# Pairing a minibinder with the sheet edge of a DUF4265 protein

An exposed β-strand offers backbone hydrogen bonds that water satisfies perfectly well, so a binder must pair with it while also suiting the side chains around it. On this bacterial DUF4265 domain-containing protein, those are a mix of aromatic, aliphatic and charged groups. All structures and binding effects here are computed, not measured.

Target: MSNDPIAKVLFRVPDDEGSATVEMLWTIPLGDERYKLDNSPFYAYGVSWQDTVFAPVDAQEGLPTFQSVVAKSGNRTVRIILDPPVSPGNTSDQVLQGLVALGCSYEGANPGYMSVNIPPGIELQQVCSYLVQQDAQWEHADPTYESLFPDEA

Starting 88-residue minibinder: MSLSLDEEYRDEFREKLEEIVGREVEAGDNPWEFIVEDPPPDFSALLNELFDALQERIEEDGEPDEIHWSMREVGNRVRVTVQDRIPR

Here is the predicted structure of the unmutated complex.
Amino acid sequence: MSNDPIAKVLFRVPDDEGSATVEMLWTIPLGDERYKLDNSPFYAYGVSWQDTVFAPVDAQEGLPTFQSVVAKSGNRTVRIILDPPVSPGNTSDQVLQGLVALGCSYEGANPGYMSVNIPPGIELQQVCSYLVQQDAQWEHADPTYESLFPDEA
Amino acid sequence: MSLSLDEEYRDEFREKLEEIVGREVEAGDNPWEFIVEDPPPDFSALLNELFDALQERIEEDGEPDEIHWSMREVGNRVRVTVQDRIPR
């Protein structure tokens, strides 16, 4: 049974000029202003569950705030929109069951929006191909689309 | 689009948020979204303290929920969203 302390790290995610999304992620403190993520992020890009981040207290936020990645865990993240929203046995539930069968896990912000974790032993392309086959609405979060396909920008 | 938490938690949370802001807080598009105009300068820290208290209350009541929060800032307007971390 784990007795690890829990901490929160703030992520500021710019959306466009003049706006930002701020999300709080659950973490395990490691000392020296480093934290291991204990969430699959819903909005932040380039970070995944169990990554180690450097997050000093930001003077303006007053909270430990993400500054940089110290170590990648090997987990990756994609996000999906489920229409219809998930309910037991419906087509969206079947999409999620397929992701679990591939070895992924997920967290939901609501029944229509999920952050999917892809563990290191699972091929990212396999998960992406599955989602395309399901005609799912989804996005790359970590690695980002731009980092995977820099020539397509 | 529903957080699984009992509405009693939401009502208490809203009251405490209004105390911090010093005015009534408008509901957003769903029950666990709140619109704050002209938030105080240290709003992120104040909000986090409020969510820490909410999480502690949930744990004391024996509920399994783990909450996540986010906010979207556009000018002087902030949309606060509380989310259930675990799918139901």

The binder's second strand runs along target A20 to W26, its second helix faces target K8, E61 and L63, and its C-terminal loop reaches target E107. Each mutant is built on and compared with the template, the best design so far.

## P87R

In the model, P87R renders the binder stickier toward the target. The arginine lies against target E107, as the proline did. Binder R88 gains a backbone hydrogen bond with target Y106, while binder R85 loses its salt bridge to D38. Removing proline may free the tail to pair, and a positive charge should suit the nearby glutamate. This becomes the template.

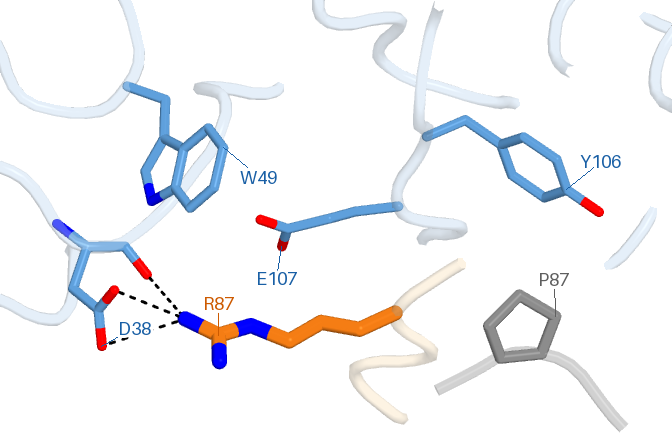
P87R near target D38, W49, Y106 and E107, with the old binder laid onto the new pose (old side chain gray, new orange, target residues blue). These views use one predicted model apiece and draw its polar contacts as dashes; only those that persist from model to model count as bonds in the text.

## R72H/I86T

The R72H/I86T mutant is predicted to bind more strongly than the template. Strand position 72 gives up a salt bridge to target D15 and a hydrogen bond to S19, and loop position 86 loses backbone pairing with target G108. Binder R85 switches from E107 to D38, and R87 settles against target S105. These contacts do not readily explain the gain, but both edits carry forward.

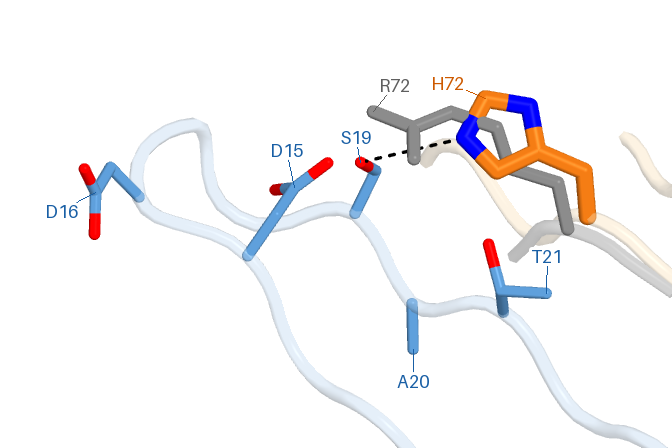
R72H beside target D15, S19, A20 and T21.

## R87D

With R87D, predicted binding deteriorates sharply. In this template, R87 hydrogen-bonds to target S40 and S105, rests against W49 and forms a salt bridge with E107. Aspartate only grazes the target, and binder R88 loses its pairing with Y106. It is probably too short, and repelled by E107. Arginine stays.

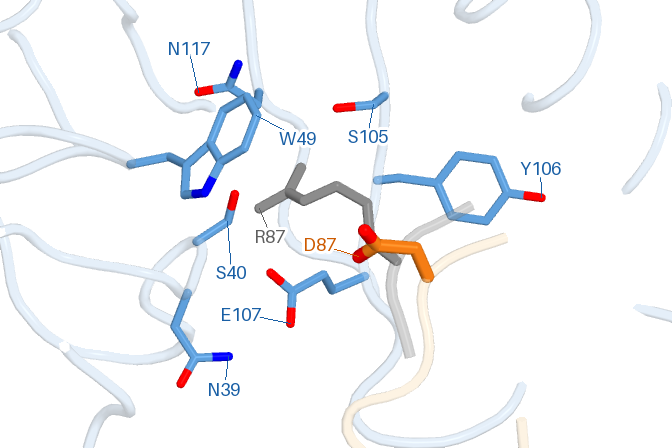
R87D among target S40, W49, S105, Y106 and E107.

## E73Y/Q83A

The computed affinity of E73Y/Q83A comes out far behind the template's. On the pairing strand, tyrosine keeps the backbone bond to target A20 and meets V22, but forfeits the salt bridge to R12. On the third strand, alanine still touches target A109. The lost charge pair is the visible suspect, though either edit could contribute. Neither is kept.

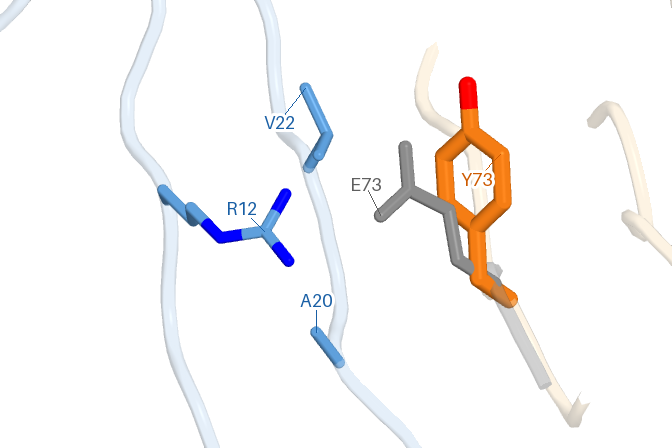
E73Y beside target R12, A20 and V22.

## D52W/H68L

D52W/H68L leaves the modelled binder much less sticky. Helix residue D52 had formed a salt bridge with target K8, while strand residue H68 hydrogen-bonded to target E23 and the M24 backbone and touched F42. Neither new side chain can replace those polar bonds, but the mutant cannot be placed reliably, so its contacts are unknown. The template stands.

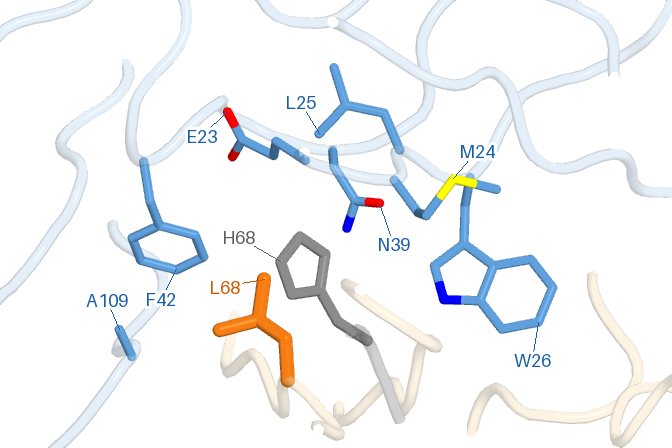
H68L near target E23, M24, W26 and F42.

## Q83E/R85K

Q83E/R85K is expected to bind less strongly than the template. Position 83 still meets target A109. Loop residue R85 had lain against target W26 and engaged both the backbone and carboxylate of D38, whereas lysine hardly reaches either residue. Charge alone may not substitute for arginine's longer, flat guanidinium, although the added glutamate could also cost something. Both are dropped.

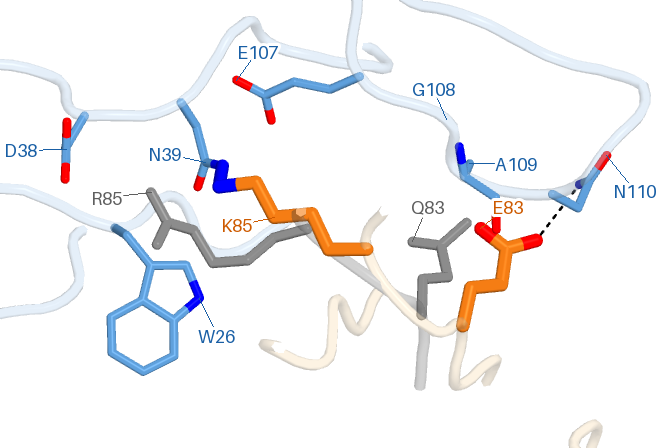
Q83E/R85K near target W26, D38, E107 and A109.

## M1Y/S44Q

For M1Y/S44Q, predicted binding falls steeply. The N-terminal tyrosine keeps methionine's contact with target M114, loses G108, and adds V86 and a hydrogen bond to Y106. On the helix, glutamine preserves serine's bond to target E61. Elsewhere, binder N48 and Q83 gain contacts, but H68 releases the target M24 backbone and E73 releases R12. The bulkier residues may disturb the seating of the strand, and neither is retained.

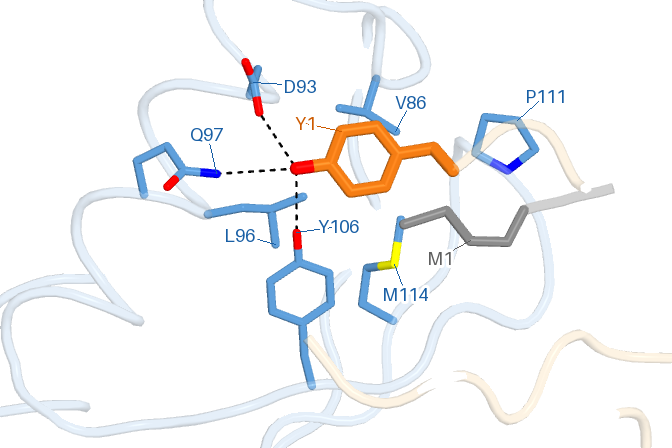
M1Y near target V86, Y106 and M114.

## F51W/R85T

In predicted affinity, F51W/R85T trails the template. Helix residue F51 had no consistent target contact, and tryptophan now reaches target K8 and W26. Threonine touches target F42 but abandons arginine's hold on W26 and D38. The added aromatic surface apparently fails to repay that loss, so the template is unchanged.

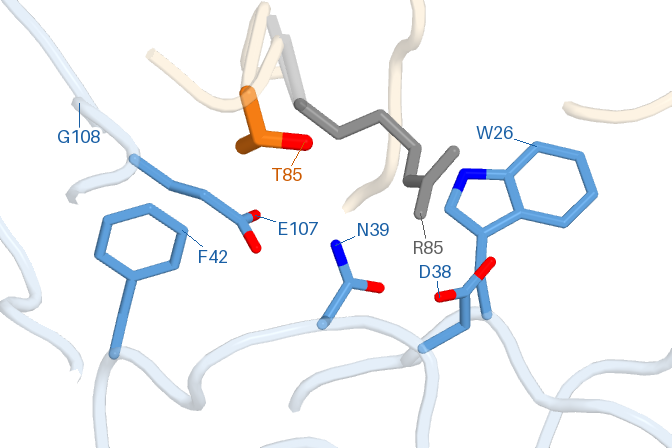
R85T near target W26, D38 and F42.

## E8D/E73Q

E8D/E73Q makes the binder far less sticky in the prediction. Position 8, on the first helix, has no lasting target contact before or after. Q73 keeps the backbone bond to target A20 but loses the R12 salt bridge. Since glutamine is nearly glutamate's shape, this points to charge, though an indirect effect of E8D remains possible. Both are discarded.

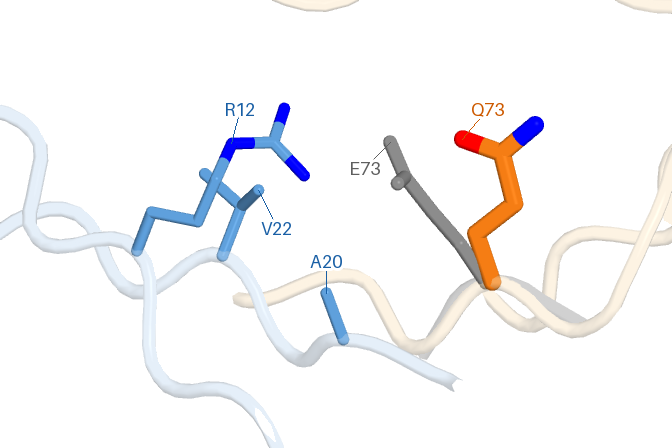
E73Q beside target R12, A20 and V22.

## E73F/R85Y

The models have E73F/R85Y binding much less strongly than the template. F73 retains the A20 backbone bond and exchanges the salt bridge to target R12 for contact with V22. Y85 rests against target N39 and E107, leaving W26 and D38. Aromatic rings seem poor substitutes for these charge pairs, and neither carries forward.

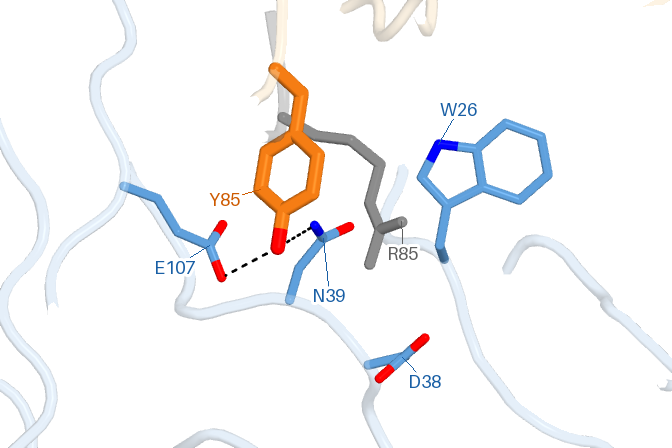
R85Y near target W26, D38, N39 and E107.

## D52G/S70E

With D52G/S70E, computed binding deteriorates greatly. Glycine removes the salt bridge to target K8 and may loosen the helix. On the strand, E70 hydrogen-bonds to target Y43 but loses serine's contact with E23, a like charge that could repel it. Binder R85 also drifts from W26 toward F42 and E107. The causes cannot be separated, and the template stays.

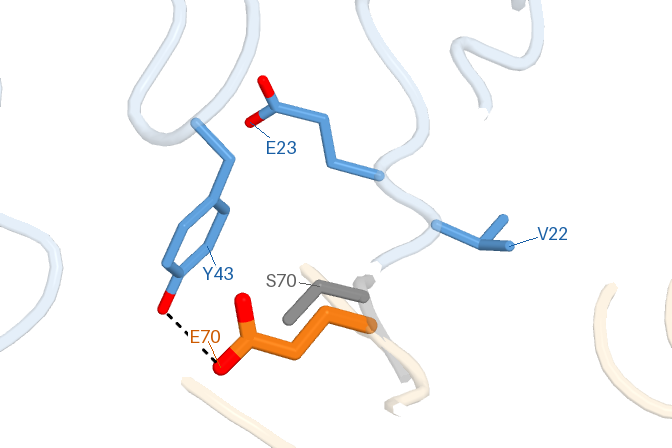
S70E beside target V22, E23 and Y43.

## R85N/R87L

The modelled affinity of R85N/R87L comes out behind the template's. N85 loses the grip on target D38 and merely brushes W26. L87 trades the network around target S40, W49, S105 and E107 for contact with Y106 and M114, which probably cannot make up for the missing polar bonds. Both arginines remain.

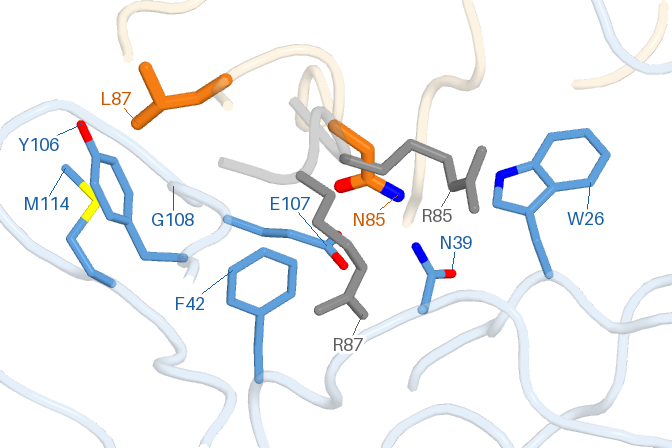
R85N/R87L near target W26, Y106, E107 and M114, with the old binder laid onto the new pose.

## E66R/H68T

E66R/H68T is predicted to make the binder stickier. Loop position 66 still lies against target W26, but arginine adds a salt bridge and a hydrogen bond to D38 and its backbone. Binder R85 cedes those partners and bonds to the target S40 backbone. T68 sheds histidine's hydrogen bonds and rests against target M24, which binder F51 now also reaches. Reversing the charge beside D38 is a plausible cause, though the edits are not tested separately. This becomes the template.

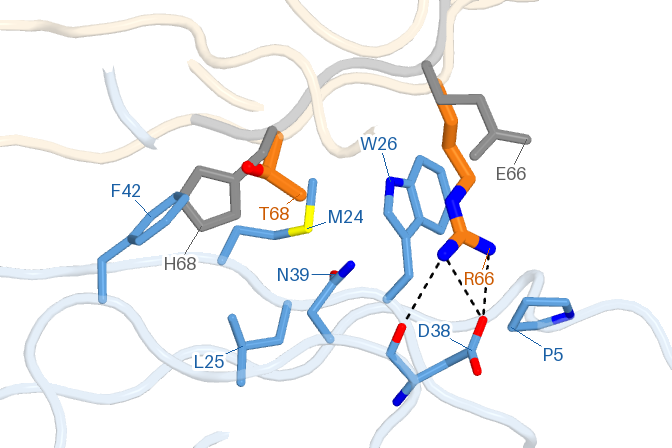
E66R/H68T near target M24, W26, D38 and F42.

## Q55Y/I67V

Q55Y/I67V is expected to bind about as strongly as the template. Helix position 55 still meets target W26, and strand position 67 keeps its backbone bond to that residue, as a side-chain swap should allow. Binder M1 loses target M114, and R66 loses the D38 backbone. With no clear gain, neither edit is adopted.

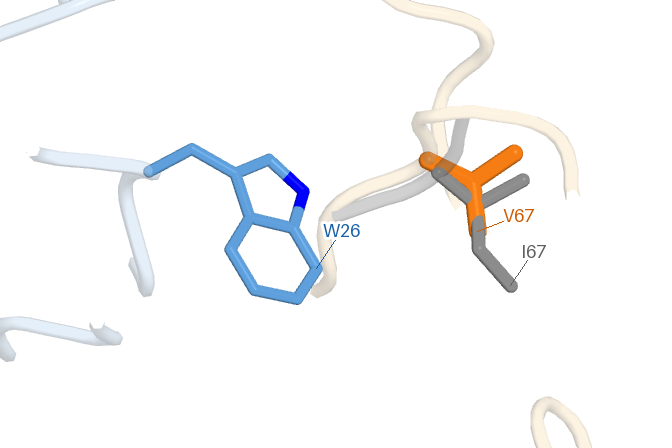
I67V beside target W26.

## S44L

With S44L, predicted binding persists essentially unchanged. This helix position exchanges a hydrogen bond to target E61 for packing against L10 and E61. Binder M1 loses target M114 and E73 loses its R12 salt bridge, so that bridge cannot be indispensable in every setting. Serine stays.

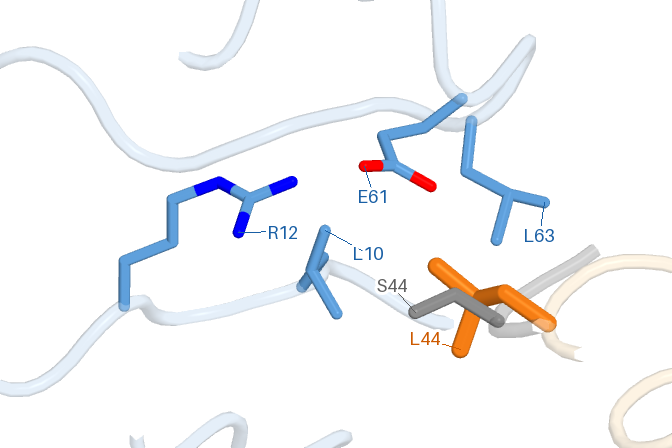
S44L near target L10, R12, E61 and L63.

## What this target wants

The best design combines E66R, H68T, R72H, I86T and P87R. It is predicted to bind far better than the start, with a confidently modelled interface.

Final sequence: MSLSLDEEYRDEFREKLEEIVGREVEAGDNPWEFIVEDPPPDFSALLNELFDALQERIEEDGEPDRITWSMHEVGNRVRVTVQDRTRR

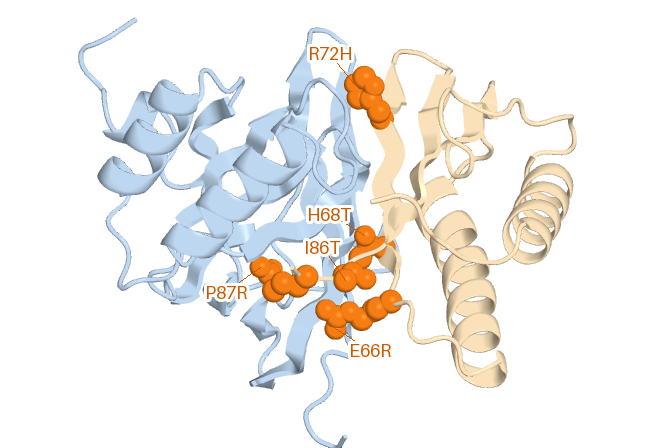
The final complex, with the target pale blue, the binder pale orange and side chains that differ from the start as orange spheres.

The predictions favor a paired strand flanked by complementary charges. Binder I67, W69, M71 and E73 supply the backbone bonds, while W69, M71 and F51 cover the nonpolar surface formed by target L10, V22, M24 and W26.

At the acidic patch, they favor arginine: R87 for target E107, S40 and S105, R66 for D38, and R85 beside F42 and E107. Position 87 has the clearest evidence, because it is edited alone. Facing the target's basic residues, they favor carboxylates, D52 for K8 and E73 for R12, although that evidence comes from paired edits.

Position 44 tolerates serine or leucine, and Y55 with V67 is roughly neutral. The models argue against an acid at 87, against removing the charge at 52 or 73, and against trading salt bridges for aromatic bulk.